The target is an ACB domain-containing protein from Leeuwenhoekiella.

Target sequence, possibly a single domain: MTKEQLDKEFKAAYEKASATTQALPQDIQLLLYAYYKQGNHKSKIIPIETIKENDLRSAFKYNALIQIKGLSATEAKKEYIKLVAQHIP

Starting minibinder: MSVKEFKKLLKKVKGMSDKEKAKTLKKVFKKELKKRKSFKSVPDSKKNNYAESNSQLIAYFLKKKKFKSSSTKLLADIVEANMEAFAKYVKSR

In silico complex, binder last:
């Protein structure tokens, strides 16, 4: 699979996931979020002190990013596409 | 970990110092991860690192002015989802 084809499939998967009204399990939602951010080189680790009070969802999304920070952007795109295909037919 | 079990854990650590909260939470999550079938193949070092980061995050939110009791169910649900997301990630590697 070429980089161009991978990026095309990644964009298509994102559009499909964004358009869905299907209720996804929270662990799948966290993985999709983390893989998307990592695939776009947007998984920068910020100081925990900057997370706003009562923003628990953002805090645990941040924690998911920490757990996958070793994954390359290419690998993250592939995992994102796979996970969307599995859960959003 | 059930919401009921998580509520009991939060009550248990409420009177502890920030350092003791994080230590106690880490112990509890290490035991939880060892019990989970989804974590059977996960190396202990990765379980420990996850338990440490998760416990520090929870301890941070349990400080005064950082955590409302009405958020306990949401926190429990997110912690559960984070554990299973991590298990799925490790298995995909």
């Amino acid at each position: 699979m070429t980089k161009e084809q991978l990026d095309k499939e990644f964009k298509a998967a994102y559009e499909k996931a964004s358009a869905t009204t299907q209720a996804l399990p929270q662990d799948i939602q966290l993985l999709l979020y983390a893989y998307y951010k990592q695939g776009n080189h947007k998984s920068k680790i910020i100081p925990i002190e900057t997370i706003k009070e009562n923003d628990l969802r953002s805090a645990f999304k941040y924690n998911a990013l920490i757990q996958i920070k070793g994954l390359s952007a290419t690998e993250a795109k592939k995992e994102y596409i796979k996970l969307v295909a599995q859960h959003i037919p | 970990m059930s919401v009921k079990e998580f509520k009991k854990l939060l009550k248990k650590v409420k009177g502890m110092s920030d350092k003791e909260k994080a230590k106690t939470l880490k112990k509890v999550f290490k035991k939880e991860l060892k019990k989970r079938k989804s974590f059977k193949s996960v190396p202990d070092s990765k379980k420990n690192n996850y338990a440490e980061s998760n416990s520090q995050l929870i301890a941070y939110f349990l400080k005064k002015k950082k955590f409302k009791s009405s958020s306990t169910k949401l926190l429990a649900d997110i912690v559960e989802a984070n554990m299973e997301a991590f298990a799925k990630y490790v298995k995909s590697r």

All structures and binding outcomes here are computed predictions, untested by experiment.

Is p.Ile78Leu/p.Val79Ser in the binder good or bad for predicted binding? Very good, and this variant becomes the working design. Leu78 meets target Leu56, Arg57 and Phe60, as isoleucine does, and the smaller Ser79 still touches Phe60. The fit around that ring may improve, but neither mutation can be credited alone.

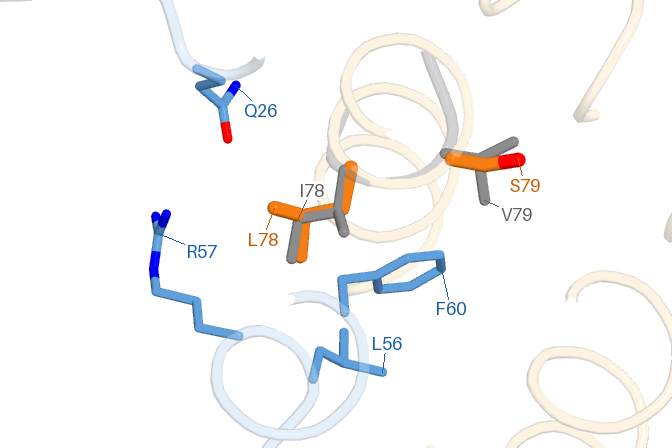
p.Ile78Leu/p.Val79Ser, with old side chains gray, new ones orange, and target Leu56, Arg57 and Phe60 blue. Here and below, any dashes link polar atoms that lie close in one sampled model; the description keeps to bonds found in a majority of the models.

If the working design acquires p.Leu57Ile/p.Leu74Ile/p.Ala81Leu, which way does modelled binding move? Sharply downward. Beforehand, binder Leu57 rests against target Ile48, Ala59, Phe60 and Asn63, binder Leu74 against target Leu56, and binder Ala81 against target Gln26 and Asp27. The variant cannot be placed reliably, so the cause stays open.

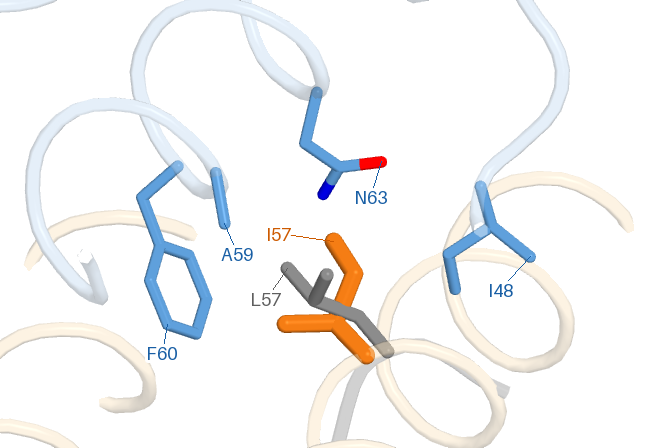
p.Leu57Ile, overlaid on the earlier pose, with target Ile48, Ala59 and Phe60.

Up, down or flat: predicted binding after p.Tyr50Phe/p.Tyr89His? About flat, so neither is kept. Binder residue 50 touches target Gln67 with or without its hydroxyl. Binder His89 retains tyrosine's packing against target Ile68 and Leu71 and now hydrogen-bonds to Tyr35, while binder Ser92 bonds to target Glu79, without evident benefit.

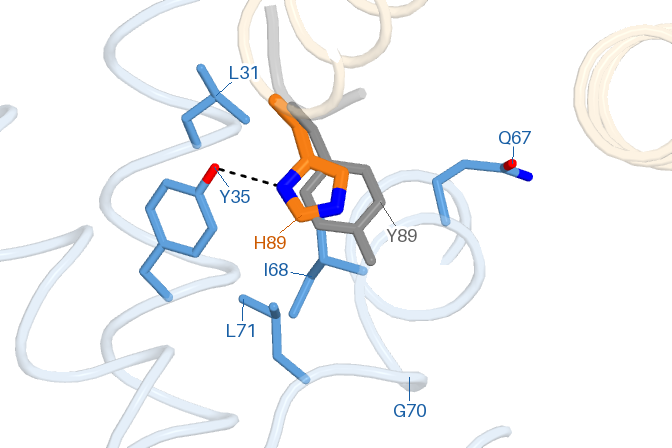
p.Tyr89His with target Tyr35, Ile68 and Leu71.

Is p.Ser79Met good or bad for computed binding? Very bad. Binder Ser79 lies against target Phe60, and with methionine no dependable complex emerges. The long side chain probably lacks room where serine and valine fit.

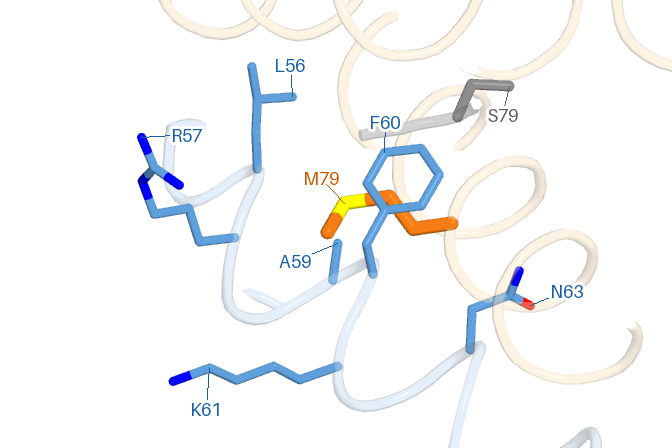
p.Ser79Met, overlaid on the earlier pose, with target Leu56 and Phe60.

Suppose the working design takes on p.Ser53Thr/p.Leu57Ile/p.Tyr89His: where does predicted binding go? Far downward. Binder Ser53 hydrogen-bonds to target Asn63 and Gln67, but the variant's contacts are uncertain. Since His89 is tolerated earlier, suspicion falls on reshaping binder positions 53 and 57, which both touch target Asn63.

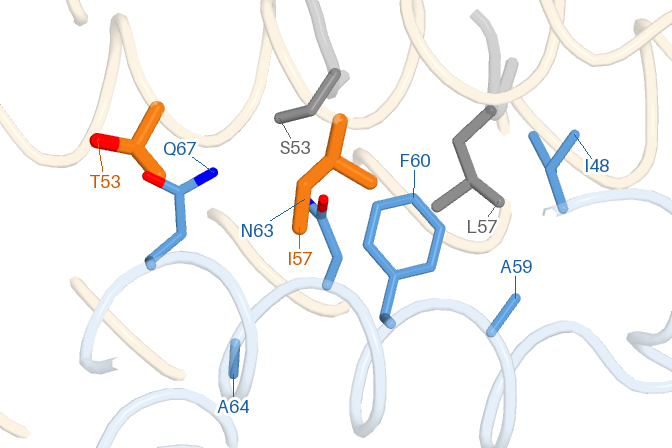
p.Ser53Thr/p.Leu57Ile, overlaid on the earlier pose, with target Phe60, Asn63 and Gln67.

Is modelled binding up, down or flat after p.Leu74Met/p.Leu78Phe/p.Lys88Glu? Steeply down. Both binder leucines cover target Leu56, and binder Lys88 forms a salt bridge with target Asp27. The variant has no trustworthy placement; crowding and charge repulsion are both plausible causes.

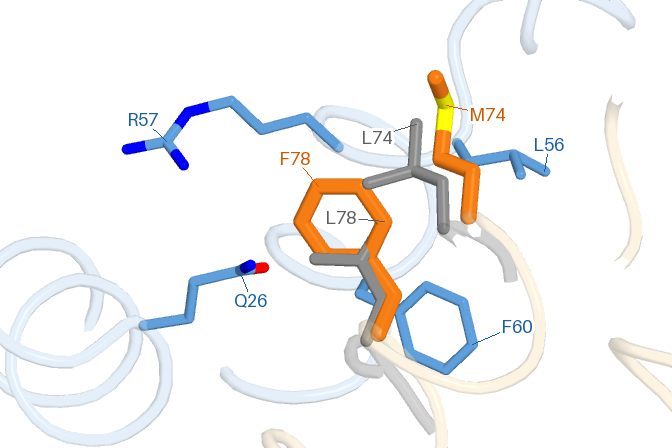
p.Leu74Met/p.Leu78Phe with target Leu56, Arg57 and Phe60.

Good or bad for predicted binding: p.Leu57Thr? Neither, and leucine stays. Binder Thr57 keeps target Ile48 and Phe60, loses Ala59 and hydrogen-bonds to Asn63. Threonine branches near the backbone as isoleucine does, so branching alone cannot explain the Ile57 variants.

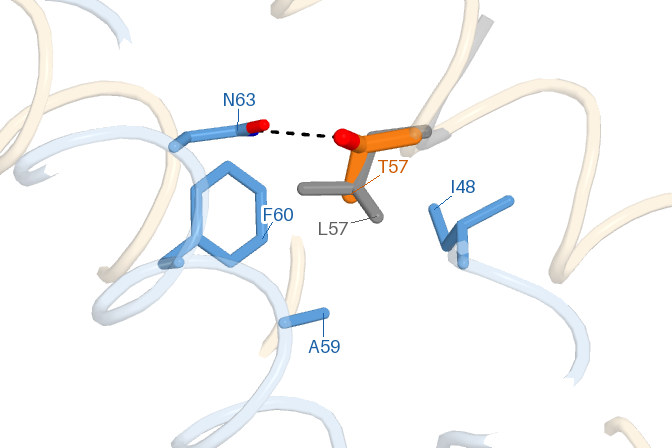
p.Leu57Thr with target Ile48, Ala59, Phe60 and Asn63.

Which way would p.Leu78Ala move the working design's expected binding? Strongly downward. Binder Leu78 spans target Leu56, Arg57 and Phe60, whereas alanine reaches only Phe60. This lone mutation suggests that the patch needs substantial hydrophobic cover.

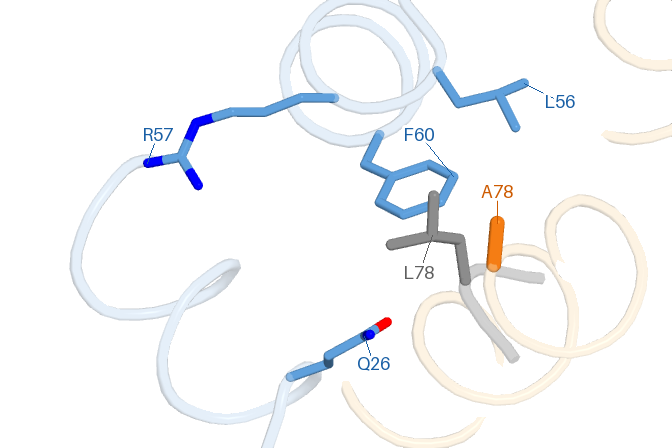
p.Leu78Ala with target Leu56, Arg57 and Phe60.

Up, down or flat: computed binding after p.Lys64Leu/p.Asp77Arg/p.Asn82Gly? Far down. Beforehand, binder Lys64 touches target Glu53, binder Asp77 grazes target Gln26, and binder Asn82 contacts target Phe60 and Asn63. The new arrangement is unresolved. Glycine may loosen the binder's fourth helix, though its effect is not isolated.

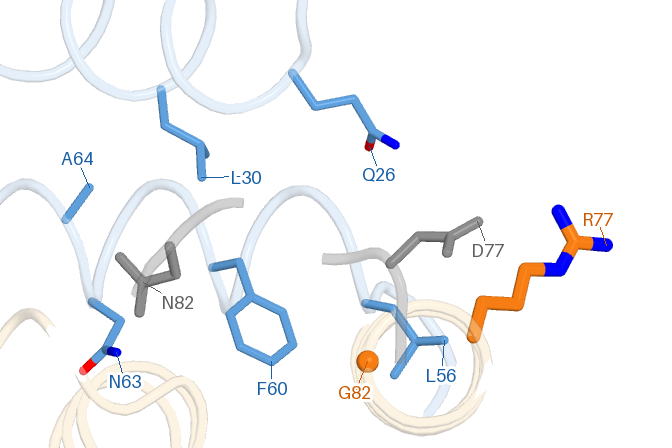
p.Asp77Arg/p.Asn82Gly, overlaid on the earlier pose, with target Gln26, Phe60 and Asn63.

Is p.Asn82Ser good or bad for predicted binding? Good, and it joins the working design. Binder Ser82 stays against target Phe60 but gives up asparagine's hydrogen bond to target Asn63. A compact side chain beside the ring may be worth more than that bond.

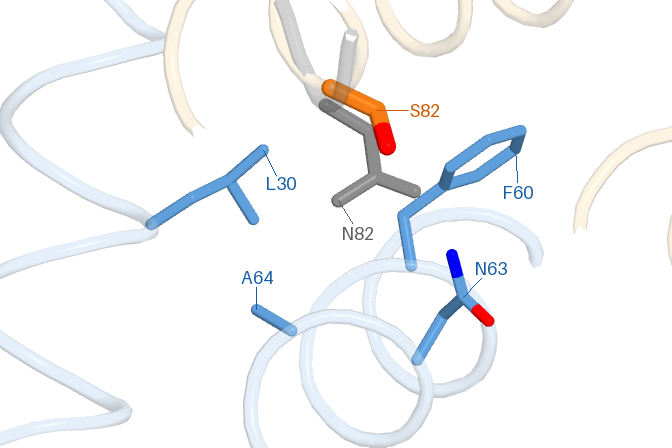
p.Asn82Ser with target Leu30, Phe60 and Asn63.

If the working design acquires p.Tyr50Phe/p.Leu57Thr/p.Lys88Arg, where does modelled binding move? Essentially nowhere, and none is kept. Binder Phe50 still meets target Gln67, while binder Thr57 retains only target Ala59 and Phe60. Binder Arg88 lies along target Ile28 and Leu31 but lacks lysine's salt bridge to Asp27.

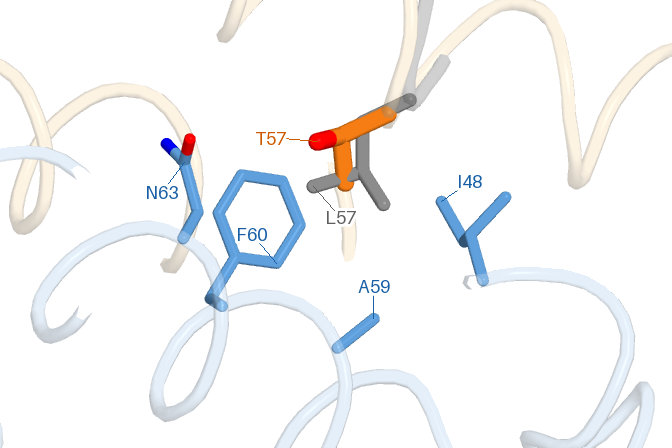
p.Leu57Thr with target Ile48, Ala59, Phe60 and Asn63.

Does predicted binding rise, fall or stay flat with p.Asn49Phe/p.Tyr89His? It stays roughly flat, leaving the working design unchanged. Binder Asn49 has no steady partner, whereas phenylalanine reaches target Ile66 and Gln67. Binder His89 and Ser92 again hydrogen-bond to target Tyr35 and Glu79, but binder Ser53 loses its bond to target Gln67. Gains and losses may cancel.

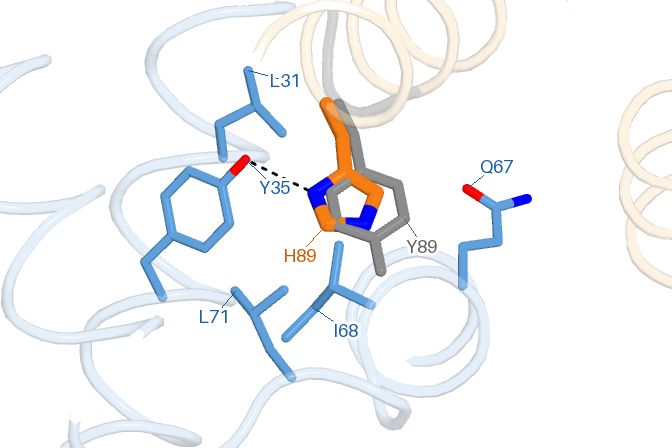
p.Tyr89His with target Tyr35, Ile68 and Leu71.

Good or bad for computed binding: p.Tyr50Asn/p.Leu57Phe/p.Ser79Glu? Very bad. Binder Tyr50 leans on target Gln67, and binder Leu57 and Ser79 both touch target Phe60; their replacements cannot be located with confidence. Extra bulk or charge near that ring could be responsible, consistent with the Met79 result.

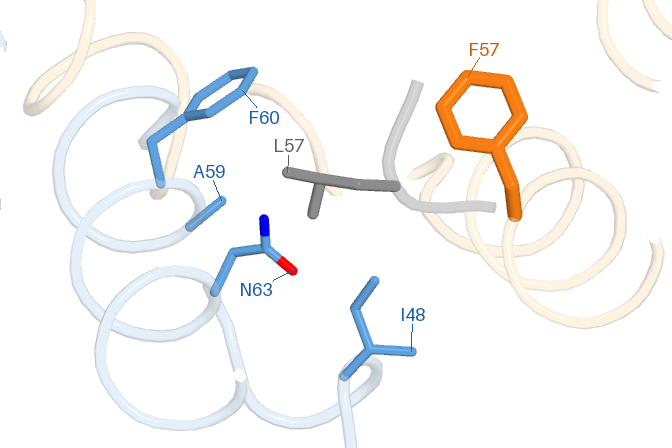
p.Leu57Phe, overlaid on the earlier pose, with target Ile48, Ala59 and Phe60.

Suppose the working design takes on p.Lys46Arg: which way does predicted binding go? Sharply downward. Binder Lys46 has no lasting target contact, and the arginine variant yields no reliable complex despite keeping the charge. The contacts do not explain this.

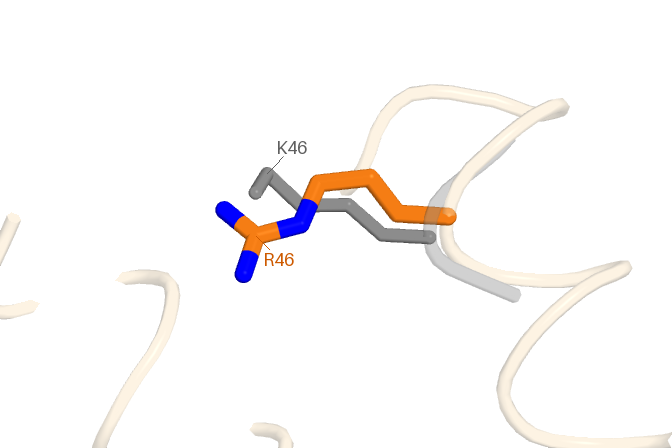
p.Lys46Arg, with no target residue near enough to draw.

Up, down or flat: modelled binding after p.Leu74Phe? Down. Either side chain touches target Leu56, but binder Phe61 now loses target Asp55, and binder Ser53 loses its hydrogen bond to target Gln67. The larger ring may nudge the neighbouring helix out of position.

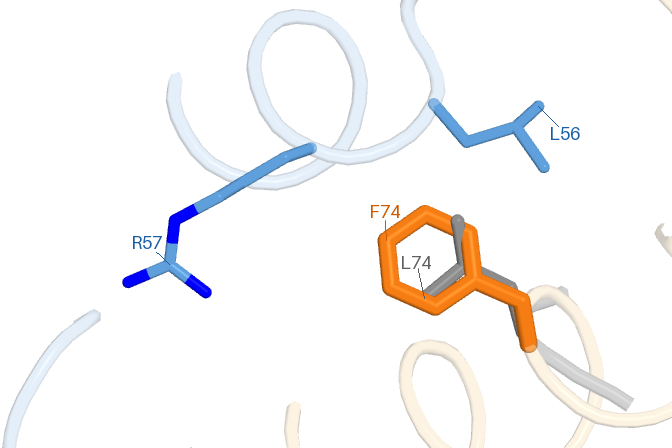
p.Leu74Phe with target Leu56 and Arg57.

Is p.Leu75Glu good or bad for expected binding? Very bad. Binder Leu75 nestles against target Leu56 and Phe60, and glutamate leaves no convincing bound arrangement. Burying a carboxylate against these nonpolar side chains is probably too costly.

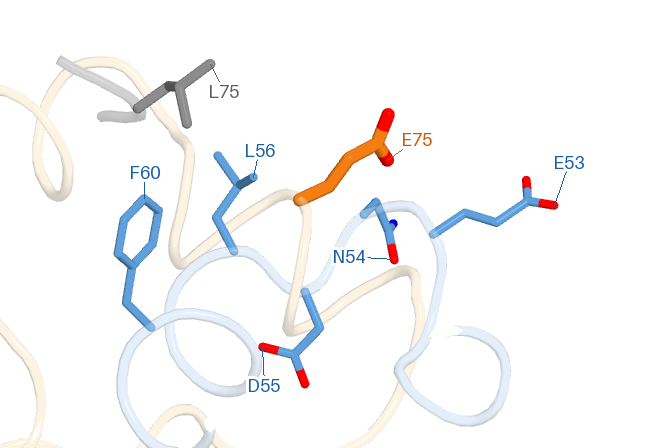
p.Leu75Glu, overlaid on the earlier pose, with target Asp55, Leu56 and Phe60.

Where would p.Ser53Asn/p.Phe61Asp/p.Leu78Val take the working design's predicted binding? Far downward. Binder Phe61 covers target Glu53, Asp55, Leu56 and Ala59, so aspartate would put negative charge beside acidic residues. The other mutations could disturb binder Ser53's hydrogen bonds and shorten Leu78's reach. With the variant's placement uncertain, any may contribute.

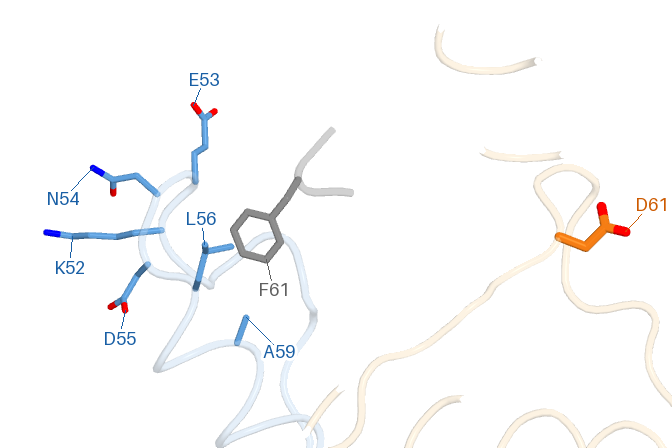
p.Phe61Asp, overlaid on the earlier pose, with target Glu53, Asp55 and Leu56.

Is computed binding up, down or flat after p.Leu57Tyr/p.Tyr89Asn/p.Ser92His? Steeply down. Binder Tyr57 leaves target Phe60 and reaches Tyr62 and Ile66. Binder Asn89 bonds to the backbone of target Gln67 but loses Tyr35 and Leu71, while binder His92 only brushes target Glu79. Binder Ser53 also loses its bond to target Gln67, and binder Phe61 its contact with target Asp55. Lost hydrophobic packing plausibly outweighs the additions.

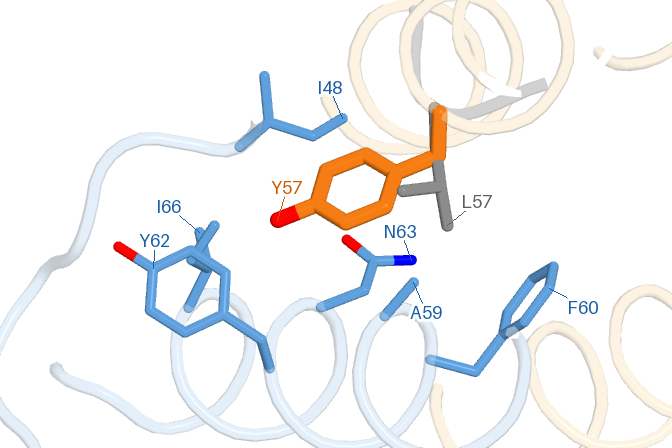
p.Leu57Tyr with target Phe60, Tyr62 and Ile66.

Good or bad for predicted binding: p.Tyr50Phe/p.Leu57Thr/p.Glu84Lys? Good, and all three are kept. Binder Phe50 holds target Gln67, although binder Ser53 loses its bond there, and binder Thr57 keeps target Ile48, Ala59 and Phe60 but not Asn63. Binder Lys84 replaces a negative charge against target Asp27, perhaps easing repulsion. The earlier Phe50 and Thr57 variant also carries Arg88, so the comparison does not isolate Lys84.

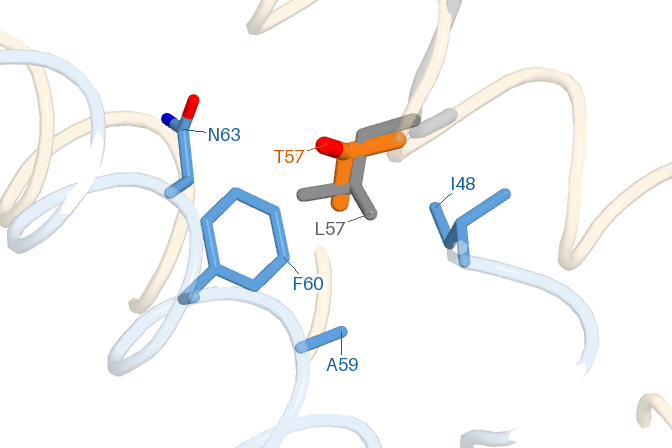
p.Leu57Thr with target Ile48, Ala59, Phe60 and Asn63.

The best design overall carries p.Tyr50Phe/p.Leu57Thr/p.Ile78Leu/p.Val79Ser/p.Asn82Ser/p.Glu84Lys. Its interface is confidently modelled, and its predicted binding far exceeds that of the start.

Final sequence: MSVKEFKKLLKKVKGMSDKEKAKTLKKVFKKELKKRKSFKSVPDSKKNNFAESNSQTIAYFLKKKKFKSSSTKLLADLSEASMKAFAKYVKSR

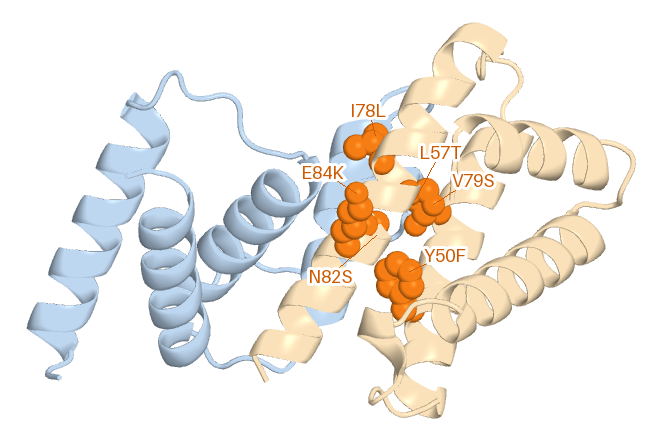
The final complex, with the target pale blue, the binder pale orange and mutated side chains as orange spheres.

The predictions favor a binder whose third and fourth helices fit closely around target Leu56 and Phe60. On the binder, that means leucines at 74, 75 and 78, small serines at 79 and 82, leucine or threonine at 57, and probably phenylalanine at 61. Farther out, the favored design has an aromatic residue at 50 against target Gln67, serine at 53 bonding to target Asn63, a ring at 89 against target Tyr35, Ile68 and Leu71, and lysines at 84 and 88 beside target Asp27.

Single mutations in the binder argue against Phe74, Glu75, Ala78, Met79 and, for unclear reasons, Arg46. Combined mutations cast less certain doubt on isoleucine or aromatics at 57, glycine at 82, and acidic residues at 61, 79 or 88. Overall, the predictions seem to reward suitable size and charge more than additional hydrogen bonds.